Q: The target is a SnoaL-like domain-containing protein from Frankiaceae: MSSVQDVTARDWPDENDILQGFRLIDDRLVGDSESFALRALRERLAGELFGDAERVEPTLGSSFNLVTQAGDATTTTGRETLLQGFRRQAAAKGGVMMWIHFEDLVVEGDSIAGQGTLNTMMTGSLAARAGRSDVAPEDLCLTTVPVAFFIRSAAGVMTSEVLYMNVEASSSSVRRNGTMPDPARFLALVDRRDSTV

The starting nanobody, numbered sequentially, is: QVQLVESGGGLVQPGGSLRLSCVDSRSVRNYFVMNWYRQAPGKERELVAALIGRRNTNYADSVKGRFTISRDNAKNTVYLQMRDLKPEDTAVYYCNLYLNPYGGDEPWGQGTQVTVSS

In silico complex, binder last:
């Protein structure tokens, strides 16, 4: 596969594309300013960007489980396993970024349903060290997977999540000579909440 | 309880080859992360190879260029092709398959023994 054709495509995310989910949540909080579910989701997603397990941990109840389903198979990811996953992401020191682009977001009380894409961007140096011969260290790789999820919360923390991922519809692309967003600068944009009332 | 069966191990001389198989009896072909781990006597279990999504592979430094992870969705099988085997590759090999990028808590299977000796 060659992704040279995609380096200038409109499909490569810019900062606004990555911030889309946070803006959507902030807009919904204007209409439901006391939604602990939305606040927990926002903090969960902020921590997920660069694998900040310490930021994710307070959003999770002590018995939190994520259950991913496909047909008759499941993967159950407990609280500690999820946090270790984020610690592995953080070990890349900004070289792996993960976010949700929302197509739909529905909130009813302590329950959230969402759909869209789960996006993972990584440096070419990480991909090349992992054995990809089609990627130079100065490139960026992006993987996008359609997802749907359902989250229950209580008392300001997430208590359960069900996740569906359509891996067969996933896409991958390479941006030649790309630059990862700087973690500190990007998180400052996330934390500023410019659209919040 | 265990839905994955590892096979294909055996005794082989240095420089030899083996292909390990991880068969899932369930109907699902939509795994996001497919891993092979190994555990040598007296050592911790270590990740050997991963296939993430459709194309993103990751290998331990000690096996790069010698091992290849792949899948056959029609047979619901994940493979680890091992070439140029060395005595330090001796271990029990385990697979696990996850439907998400975060990992899972399912118990390990029995694994398949690979022994490399002259």
């Amino acid at each position: 596969m060659s992704s040279v054709q995609d380096v200038t495509a409109r499909d490569w995310p810019d900062e606004n594309d990555i911030l889309q989910g946070f803006r959507l949540i902030d807009d919904r909080l204007v209409g439901d300013s006391e939604s602990f579910a939305l606040r927990a989701l926002r903090e969960r997603l902020a921590g997920e960007l660069f694998g900040d397990a310490e930021r994710v941990e307070p959003t999770l109840g002590s018995s939190f489980n994520l259950v991913t389903q496909a047909g008759d198979a499941t993967t159950t990811t407990g609280r500690e396993t999820l946090l270790q996953g984020f610690r592995r992401q953080a070990a890349a020191k900004g070289g792996v970024m993960m976010w949700i682009h929302f197509e739909d977001l529905v909130v009813e009380g302590d329950s959230i349903a969402g759909q869209g894409t789960l996006n993972t961007m990584m440096t070419g140096s990480l991909a090349a060290r992992a054995g990809r011969s089609d990627v130079a260290p100065e490139d960026l790789c992006l993987t996008t997977v359609p997802v749907a999820f359902f989250i229950r919360s209580a008392a300001g923390v997430m208590t359960s999540e069900v996740l569906y991922m359509n891996v067969e519809a996933s896409s991958s692309s390479v941006r030649r000579n790309g630059t990862m967003p700087d973690p500190a600068r990007f998180l400052a944009l996330v934390d500023r909440r410019d659209s919040t009332v | 309880q265990v839905q994955l069966v590892e096979s294909g191990g055996g005794l082989v001389q240095p420089g030899g080859s083996l292909r390990l198989s991880c068969v899932d009896s369930r109907s699902v072909r939509n795994y996001f992360v497919m891993n092979w781990y190994r555990q040598a006597p007296g050592k911790e279990r270590e990740l050997v190879a991963a296939l993430i999504g459709r194309r993103n592979t990751n290998y331990a430094d000690s096996v790069k260029g010698r091992f290849t992870i792949s899948r056959d969705n029609a047979k619901n099988t994940v493979y680890l092709q091992m070439r140029d085997l060395k005595p330090e590759d001796t271990a029990v090999y385990y697979c696990n398959l996850y439907l998400n990028p975060y990992g899972g808590d399912e118990p390990w299977g029995q694994g398949t023994q690979v022994t490399v000796s002259s």

A: All structures and binding outcomes here come from computational prediction, and none from an assay.

Q: The first candidate changes the nanobody by Tyr31Lys + Asn100Ser. In CDR1, Tyr31 grazes target Ala73 and Val167; in CDR3, Asn100 hydrogen-bonds to target Thr68 and Thr77.

A: It scores far below the starting design, which remains the reference. No reliable pose emerges. Serine may be too short to bridge both threonines, though the lysine could also be responsible.

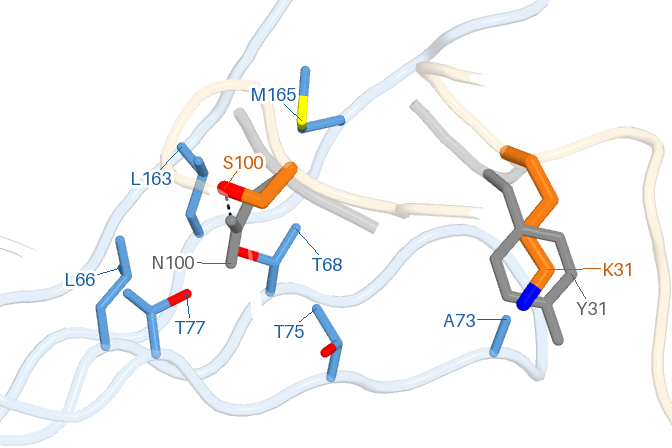
Tyr31Lys + Asn100Ser near target Thr68, Ala73 and Thr77, with old side chains gray, new ones orange and target residues blue. Throughout, dashed lines are the polar contacts of just the one model drawn; only those that persist from model to model count as bonds in the text.

Q: What about Asn100Ile + Glu106Arg? This replaces the same asparagine and a CDR3 glutamate bonded to the backbone of target Thr76.

A: Predicted binding is much worse, and placement is uncertain. Isoleucine's side chain cannot hydrogen-bond, and arginine reverses a charge; either could unsettle the loop.

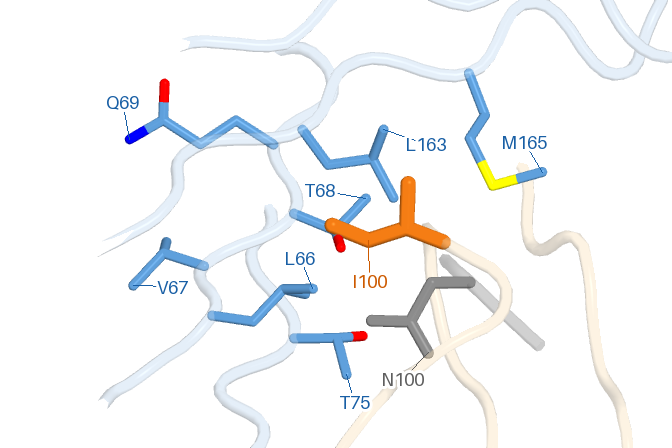
Asn100Ile overlaid on the reference pose near target Leu66, Thr68 and Thr75.

Q: In CDR2, Asn56 brushes target Arg132 and Asn58 rests against target Ala130. How does Asn56Leu + Asn58Met fare?

A: It is superior by the score and becomes the reference. Leu56 packs against target Cys141, and Met58 against Met122, Leu126 and Ala127. This largely nonpolar patch probably suits hydrophobic side chains better than amides, although CDR1 contacts also shift.

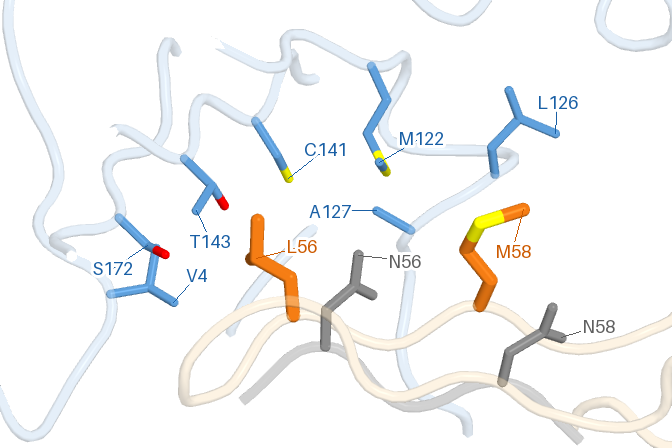
Asn56Leu + Asn58Met beside target Met122, Leu126, Ala127 and Cys141.

Q: Next is Leu56Lys + Glu106Asp. Leu56 touches target Cys141, and Glu106 now hydrogen-bonds to target Thr75.

A: The candidate scores far below the reference and docks differently. Lys56 bonds to the target backbone at Glu168 and Ser170, while Asp106 has no lasting contact. The nonpolar patch may disfavor a charge, and aspartate may lack reach.

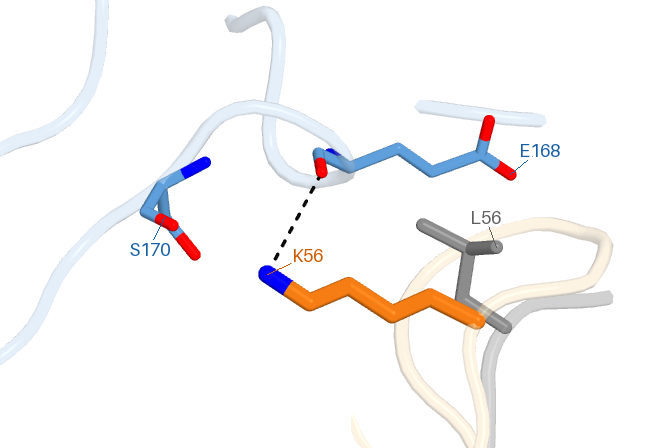
Leu56Lys with target Glu168 and Ser170, the two binders superimposed.

Q: And Thr57Ile + Gly104Ser? Thr57 in CDR2 leans on target Arg129, while Gly104 in CDR3 skims target Thr75, Thr76, Thr77 and Thr81.

A: This one is predicted to bind better, so both substitutions join the reference. Ile57 makes a backbone-to-backbone hydrogen bond with target Ala128, and Ser104 still only skims the threonines. Isoleucine may settle the backbone favorably, but the two effects cannot be separated.

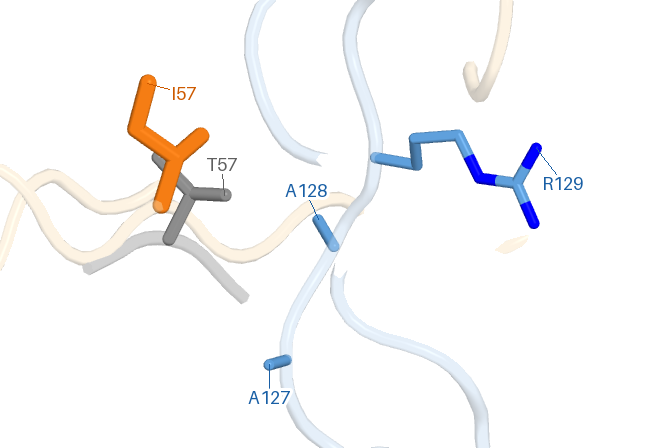
Thr57Ile beside target Ala127, Ala128 and Arg129.

Q: Leu56 now packs against target Met122 and Cys141, and CDR3's Pro101 against target Met98 and Leu118. What does Leu56Asn + Pro101Ile do?

A: It is greatly inferior by the score. Asn56 only grazes target Ala130, Gly131 and Arg132, and Ile101 only Arg88. Two hydrophobic contact sites are vacated, and losing proline may also loosen the loop.

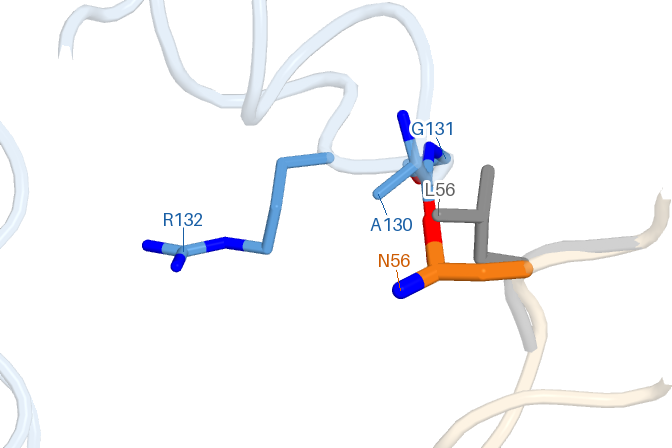
Leu56Asn near target Ala130, Gly131 and Arg132, the two binders superimposed.

Q: Consider Arg54Val + Ser104Tyr. Arg54 in CDR2 bonds to the backbone of target Glu168, and Ser104 lies lightly against the target's threonines.

A: The score falls far below the reference. Val54 merely brushes target Val167 and Ser170. Tyr104 packs against target Thr75, but CDR1 loses contacts with target Asp72 and Glu168. The missing arginine bond or the ring's bulk could be the cause.

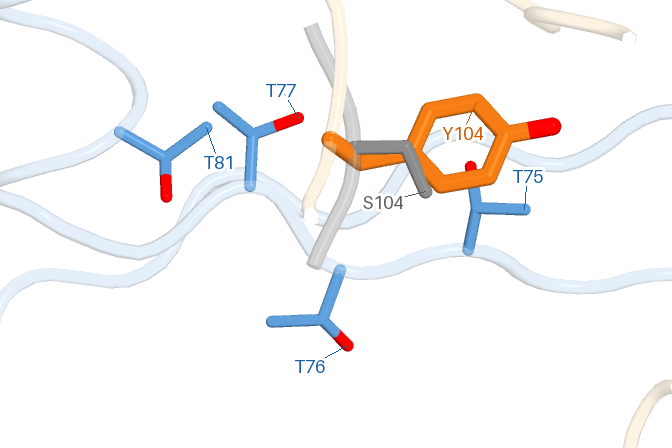
Ser104Tyr beside target Thr75, Thr76, Thr77 and Thr81.

Q: How about Leu99Ile + Asp105Ser, both in CDR3? Leu99 touches target Thr68, Ala70, Ala73, Thr74 and Thr75. Asp105 packs against target Thr76 and Thr77 and hydrogen-bonds to Thr76, Gly78 and Thr81.

A: It is predicted to bind much worse. Ile99 adds contacts, and Ser105 keeps the hydrogen bonds while losing the packing, so local changes explain little. Some CDR2 packing disappears, including that on target Met122 and Cys141, which may matter more.

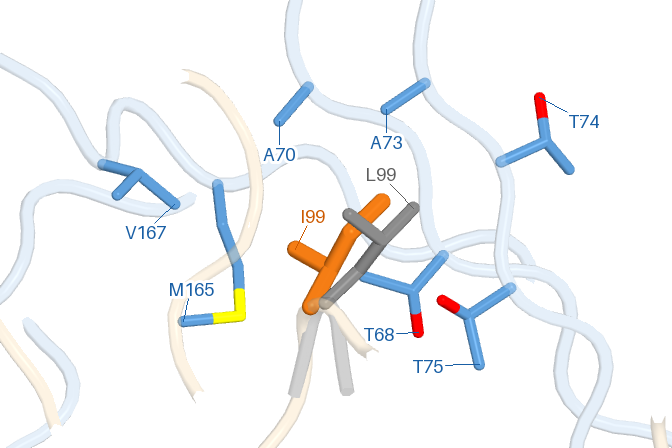
Leu99Ile among target Thr68, Ala70, Ala73, Thr74 and Thr75.

Q: Leu56Asn + Met58Asn restores two starting residues, replacing side chains that together cover target Met122, Leu126 and Cys141. What happens?

A: By the score it is far inferior. Asn56 hydrogen-bonds to target Arg132, and Asn58 finds no steady partner. This reversal supports the value of the hydrophobic pair, without ranking its members.

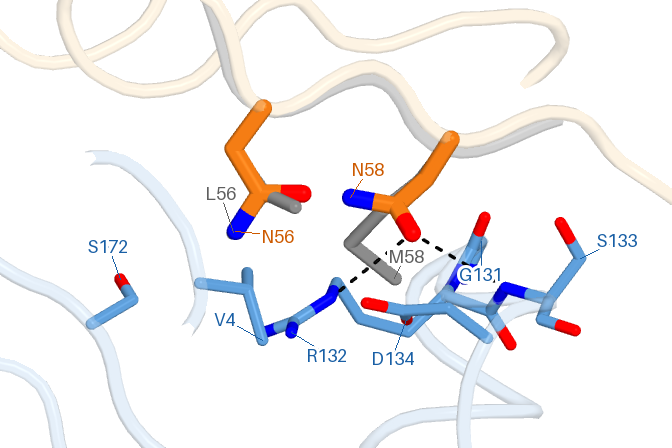
Leu56Asn + Met58Asn near target Gly131, Arg132 and Ser133, the two binders superimposed.

Q: In CDR1, Arg29 forms a salt bridge with target Glu168, and Phe32 covers target Thr143, Val145, Met165 and Val167. What of Arg29Lys + Phe32Met?

A: It scores below the reference. Lys29 preserves the salt bridge, whereas Met32 retains only target Val145 and Met165. The ring's broader coverage is the likelier loss, though neither substitution appears alone.

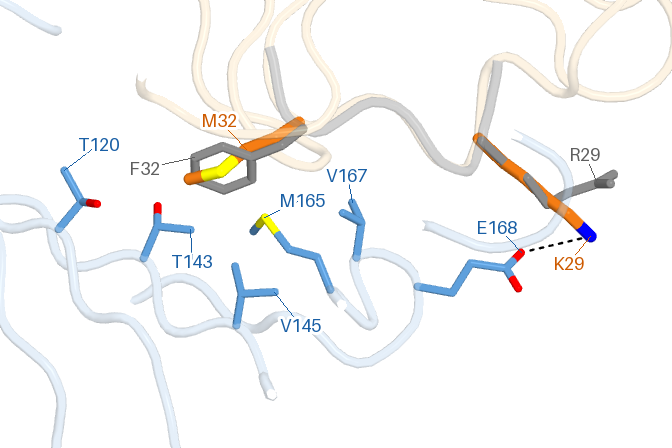
Arg29Lys + Phe32Met near target Thr143, Val145, Met165, Val167 and Glu168.

Q: Take Met58Phe + Ser104Tyr. Met58 sits against target Met122 and Leu126, while Ser104 makes only glancing contacts.

A: The prediction is for much worse binding, in another pose. Phe58 has no stable contact, and Tyr104 meets target Arg88. Both candidates with Tyr104 fare badly, suggesting limited room there, but each carries a second substitution.

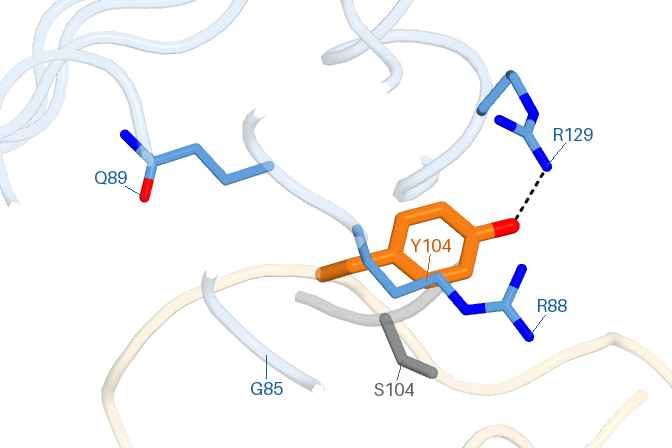
Ser104Tyr near target Gly85, Arg88 and Gln89, the two binders superimposed.

Q: What follows from Leu56Val + Leu99Pro? One leucine contacts target Met122 and Cys141; the other lies across target Thr68, Ala70 and Ala73 to Thr75.

A: This candidate lands far below the reference in score. Val56 loses steady contact, and Pro99 keeps only target Thr75. Hydrophobicity alone seems insufficient without leucine's reach, and proline also constrains the backbone.

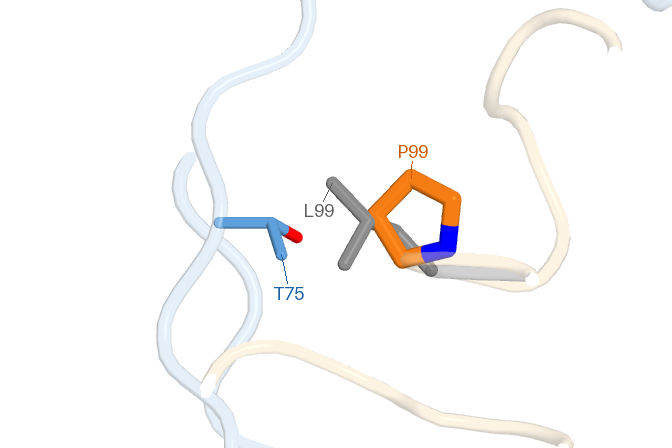
Leu99Pro beside target Thr75, the two binders superimposed.

Q: Now Gly53Asn + Tyr102His. Gly53 in CDR2 grazes target Thr143 and Ser170. Tyr102 in CDR3 nestles among target Leu66, Leu82, Phe86 and Met98, hydrogen-bonding to Glu48 and, through its backbone, Arg88.

A: It is markedly inferior by the score. Asn53 packs against target Thr143 and bonds to Ser170, but nanobody Phe32 and Leu56 lose contacts. His102 keeps only target Leu82, Phe86 and Arg88. The smaller, more polar ring probably underfills the pocket, and Asn53 may crowd its neighbors.

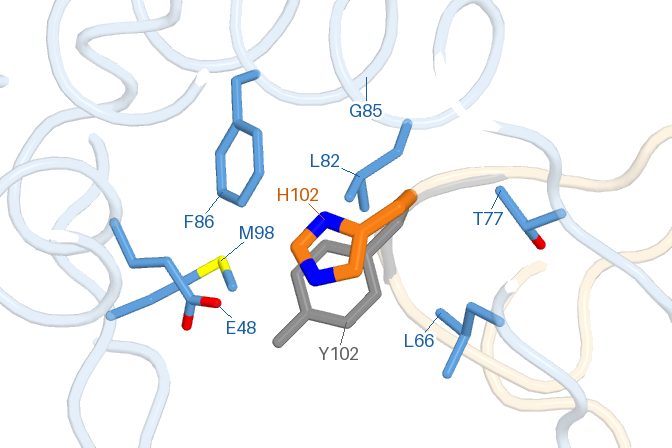
Tyr102His among target Glu48, Leu66, Leu82, Phe86 and Met98.

Q: And Ile57Gln + Tyr102Trp, replacing that same tyrosine and the residue whose backbone bonds to target Ala128?

A: The score is about level, and the reference stays. Gln57 loses its bond and only brushes the target. Trp102 gives up target Glu48 but keeps the hydrophobic contacts and the Arg88 bond, adding Gly85. Filling this pocket may matter more than bonding to Glu48, though the substitutions could offset each other.

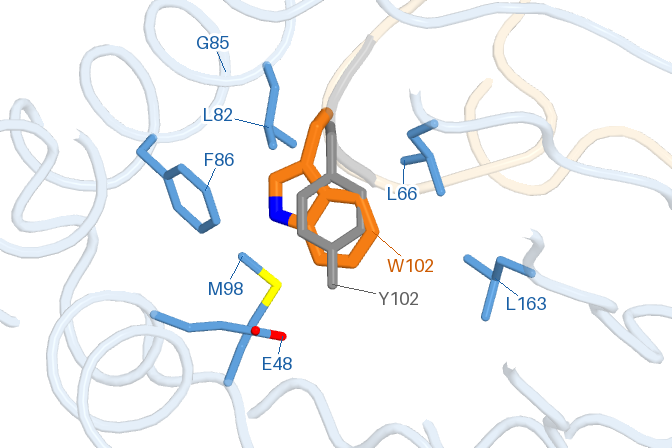
Tyr102Trp among target Glu48, Leu66, Leu82, Gly85, Phe86 and Met98.

Q: What about Leu99Phe + Gly103Tyr? Leu99 lies along the target from Thr68 to Thr75, and Gly103's backbone bonds to target Thr77.

A: It is expected to bind far worse, with no dependable pose. Two added rings may overcrowd a closely fitting CDR3.

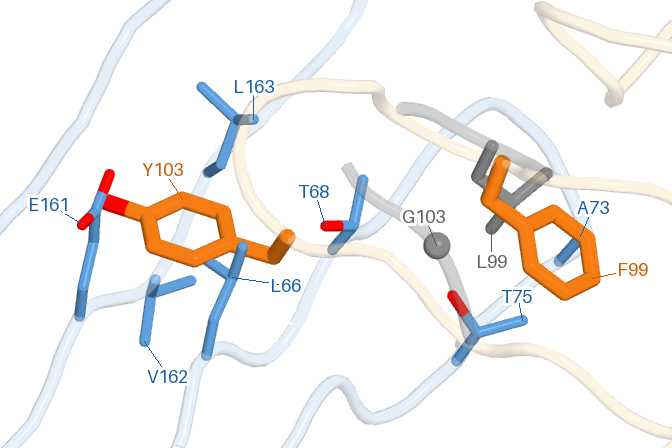
Leu99Phe + Gly103Tyr overlaid on the reference pose near target Leu66, Thr68 and Thr75.

Q: In CDR1, Arg26 touches target Ala73 and bonds to the Thr74 backbone, while Ser27 hydrogen-bonds to target Asp72. How does Arg26Leu + Ser27Tyr compare?

A: It is inferior by the score. Neither new residue holds a contact, and nanobody Arg29 loses its packing on target Glu168. This polar edge seems to favor well-placed hydrogen-bond donors over hydrophobic bulk.

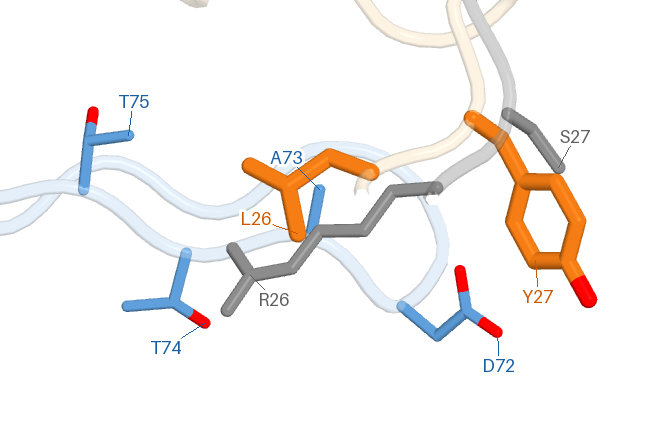
Arg26Leu + Ser27Tyr near target Asp72, Ala73 and Thr74.

Q: And Asn30Lys + Phe32Ile? Asn30 in CDR1 touches target Ala70 and bonds to Asp72; Phe32 spans target Thr143, Val145, Met165 and Val167.

A: It scores well below the reference, and no trustworthy pose appears. Lysine may be too long for asparagine's place, and isoleucine, like methionine, may cover less than the ring.

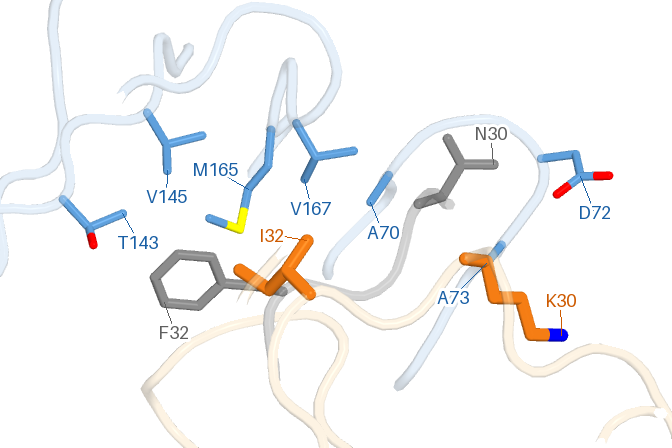
Asn30Lys + Phe32Ile near target Ala70, Asp72, Val145, Met165 and Val167.

Q: Which design is best overall?

A: The one carrying Asn56Leu + Thr57Ile + Asn58Met + Gly104Ser. It scores far above the start, with moderate confidence in its predicted interface: QVQLVESGGGLVQPGGSLRLSCVDSRSVRNYFVMNWYRQAPGKERELVAALIGRRLIMYADSVKGRFTISRDNAKNTVYLQMRDLKPEDTAVYYCNLYLNPYGSDEPWGQGTQVTVSS

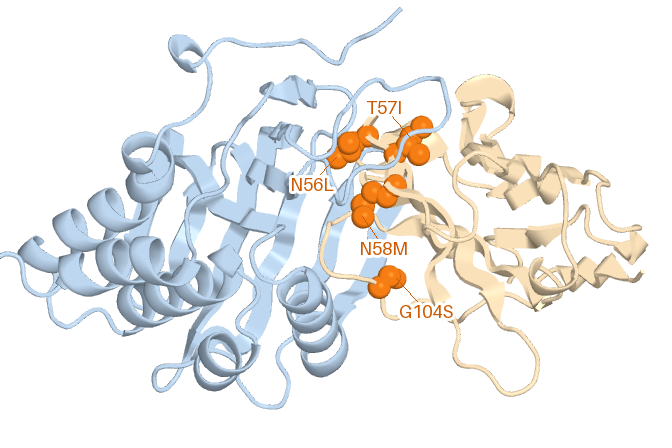
The final complex, with the target pale blue, the nanobody pale orange and the changed side chains as orange spheres.

Q: What does this target want from a binder?

A: The predictions favor hydrophobic side chains with enough reach at nanobody positions 56 and 58, here leucine and methionine, against target Met122, Leu126 and Cys141. They favor Phe32 over target Val145, Met165 and Val167, and a large aromatic, tyrosine or tryptophan, at 102 in the pocket lined by target Leu66, Leu82, Phe86 and Met98.

In CDR3, they favor keeping Leu99 and Pro101 for packing, and Asn100, Gly103 and Asp105 for hydrogen bonds along the target's threonine-rich stretch. Nanobody Arg26, Ser27, Asn30 and Arg54 supply polar contacts around the edge, with a positive charge at 29 facing target Glu168.

They disfavor polar or shorter residues at 56, smaller side chains at 32 and 102, and added rings at 58, 99, 103 and 104. Since every candidate pairs two substitutions, each single-position preference remains an inference.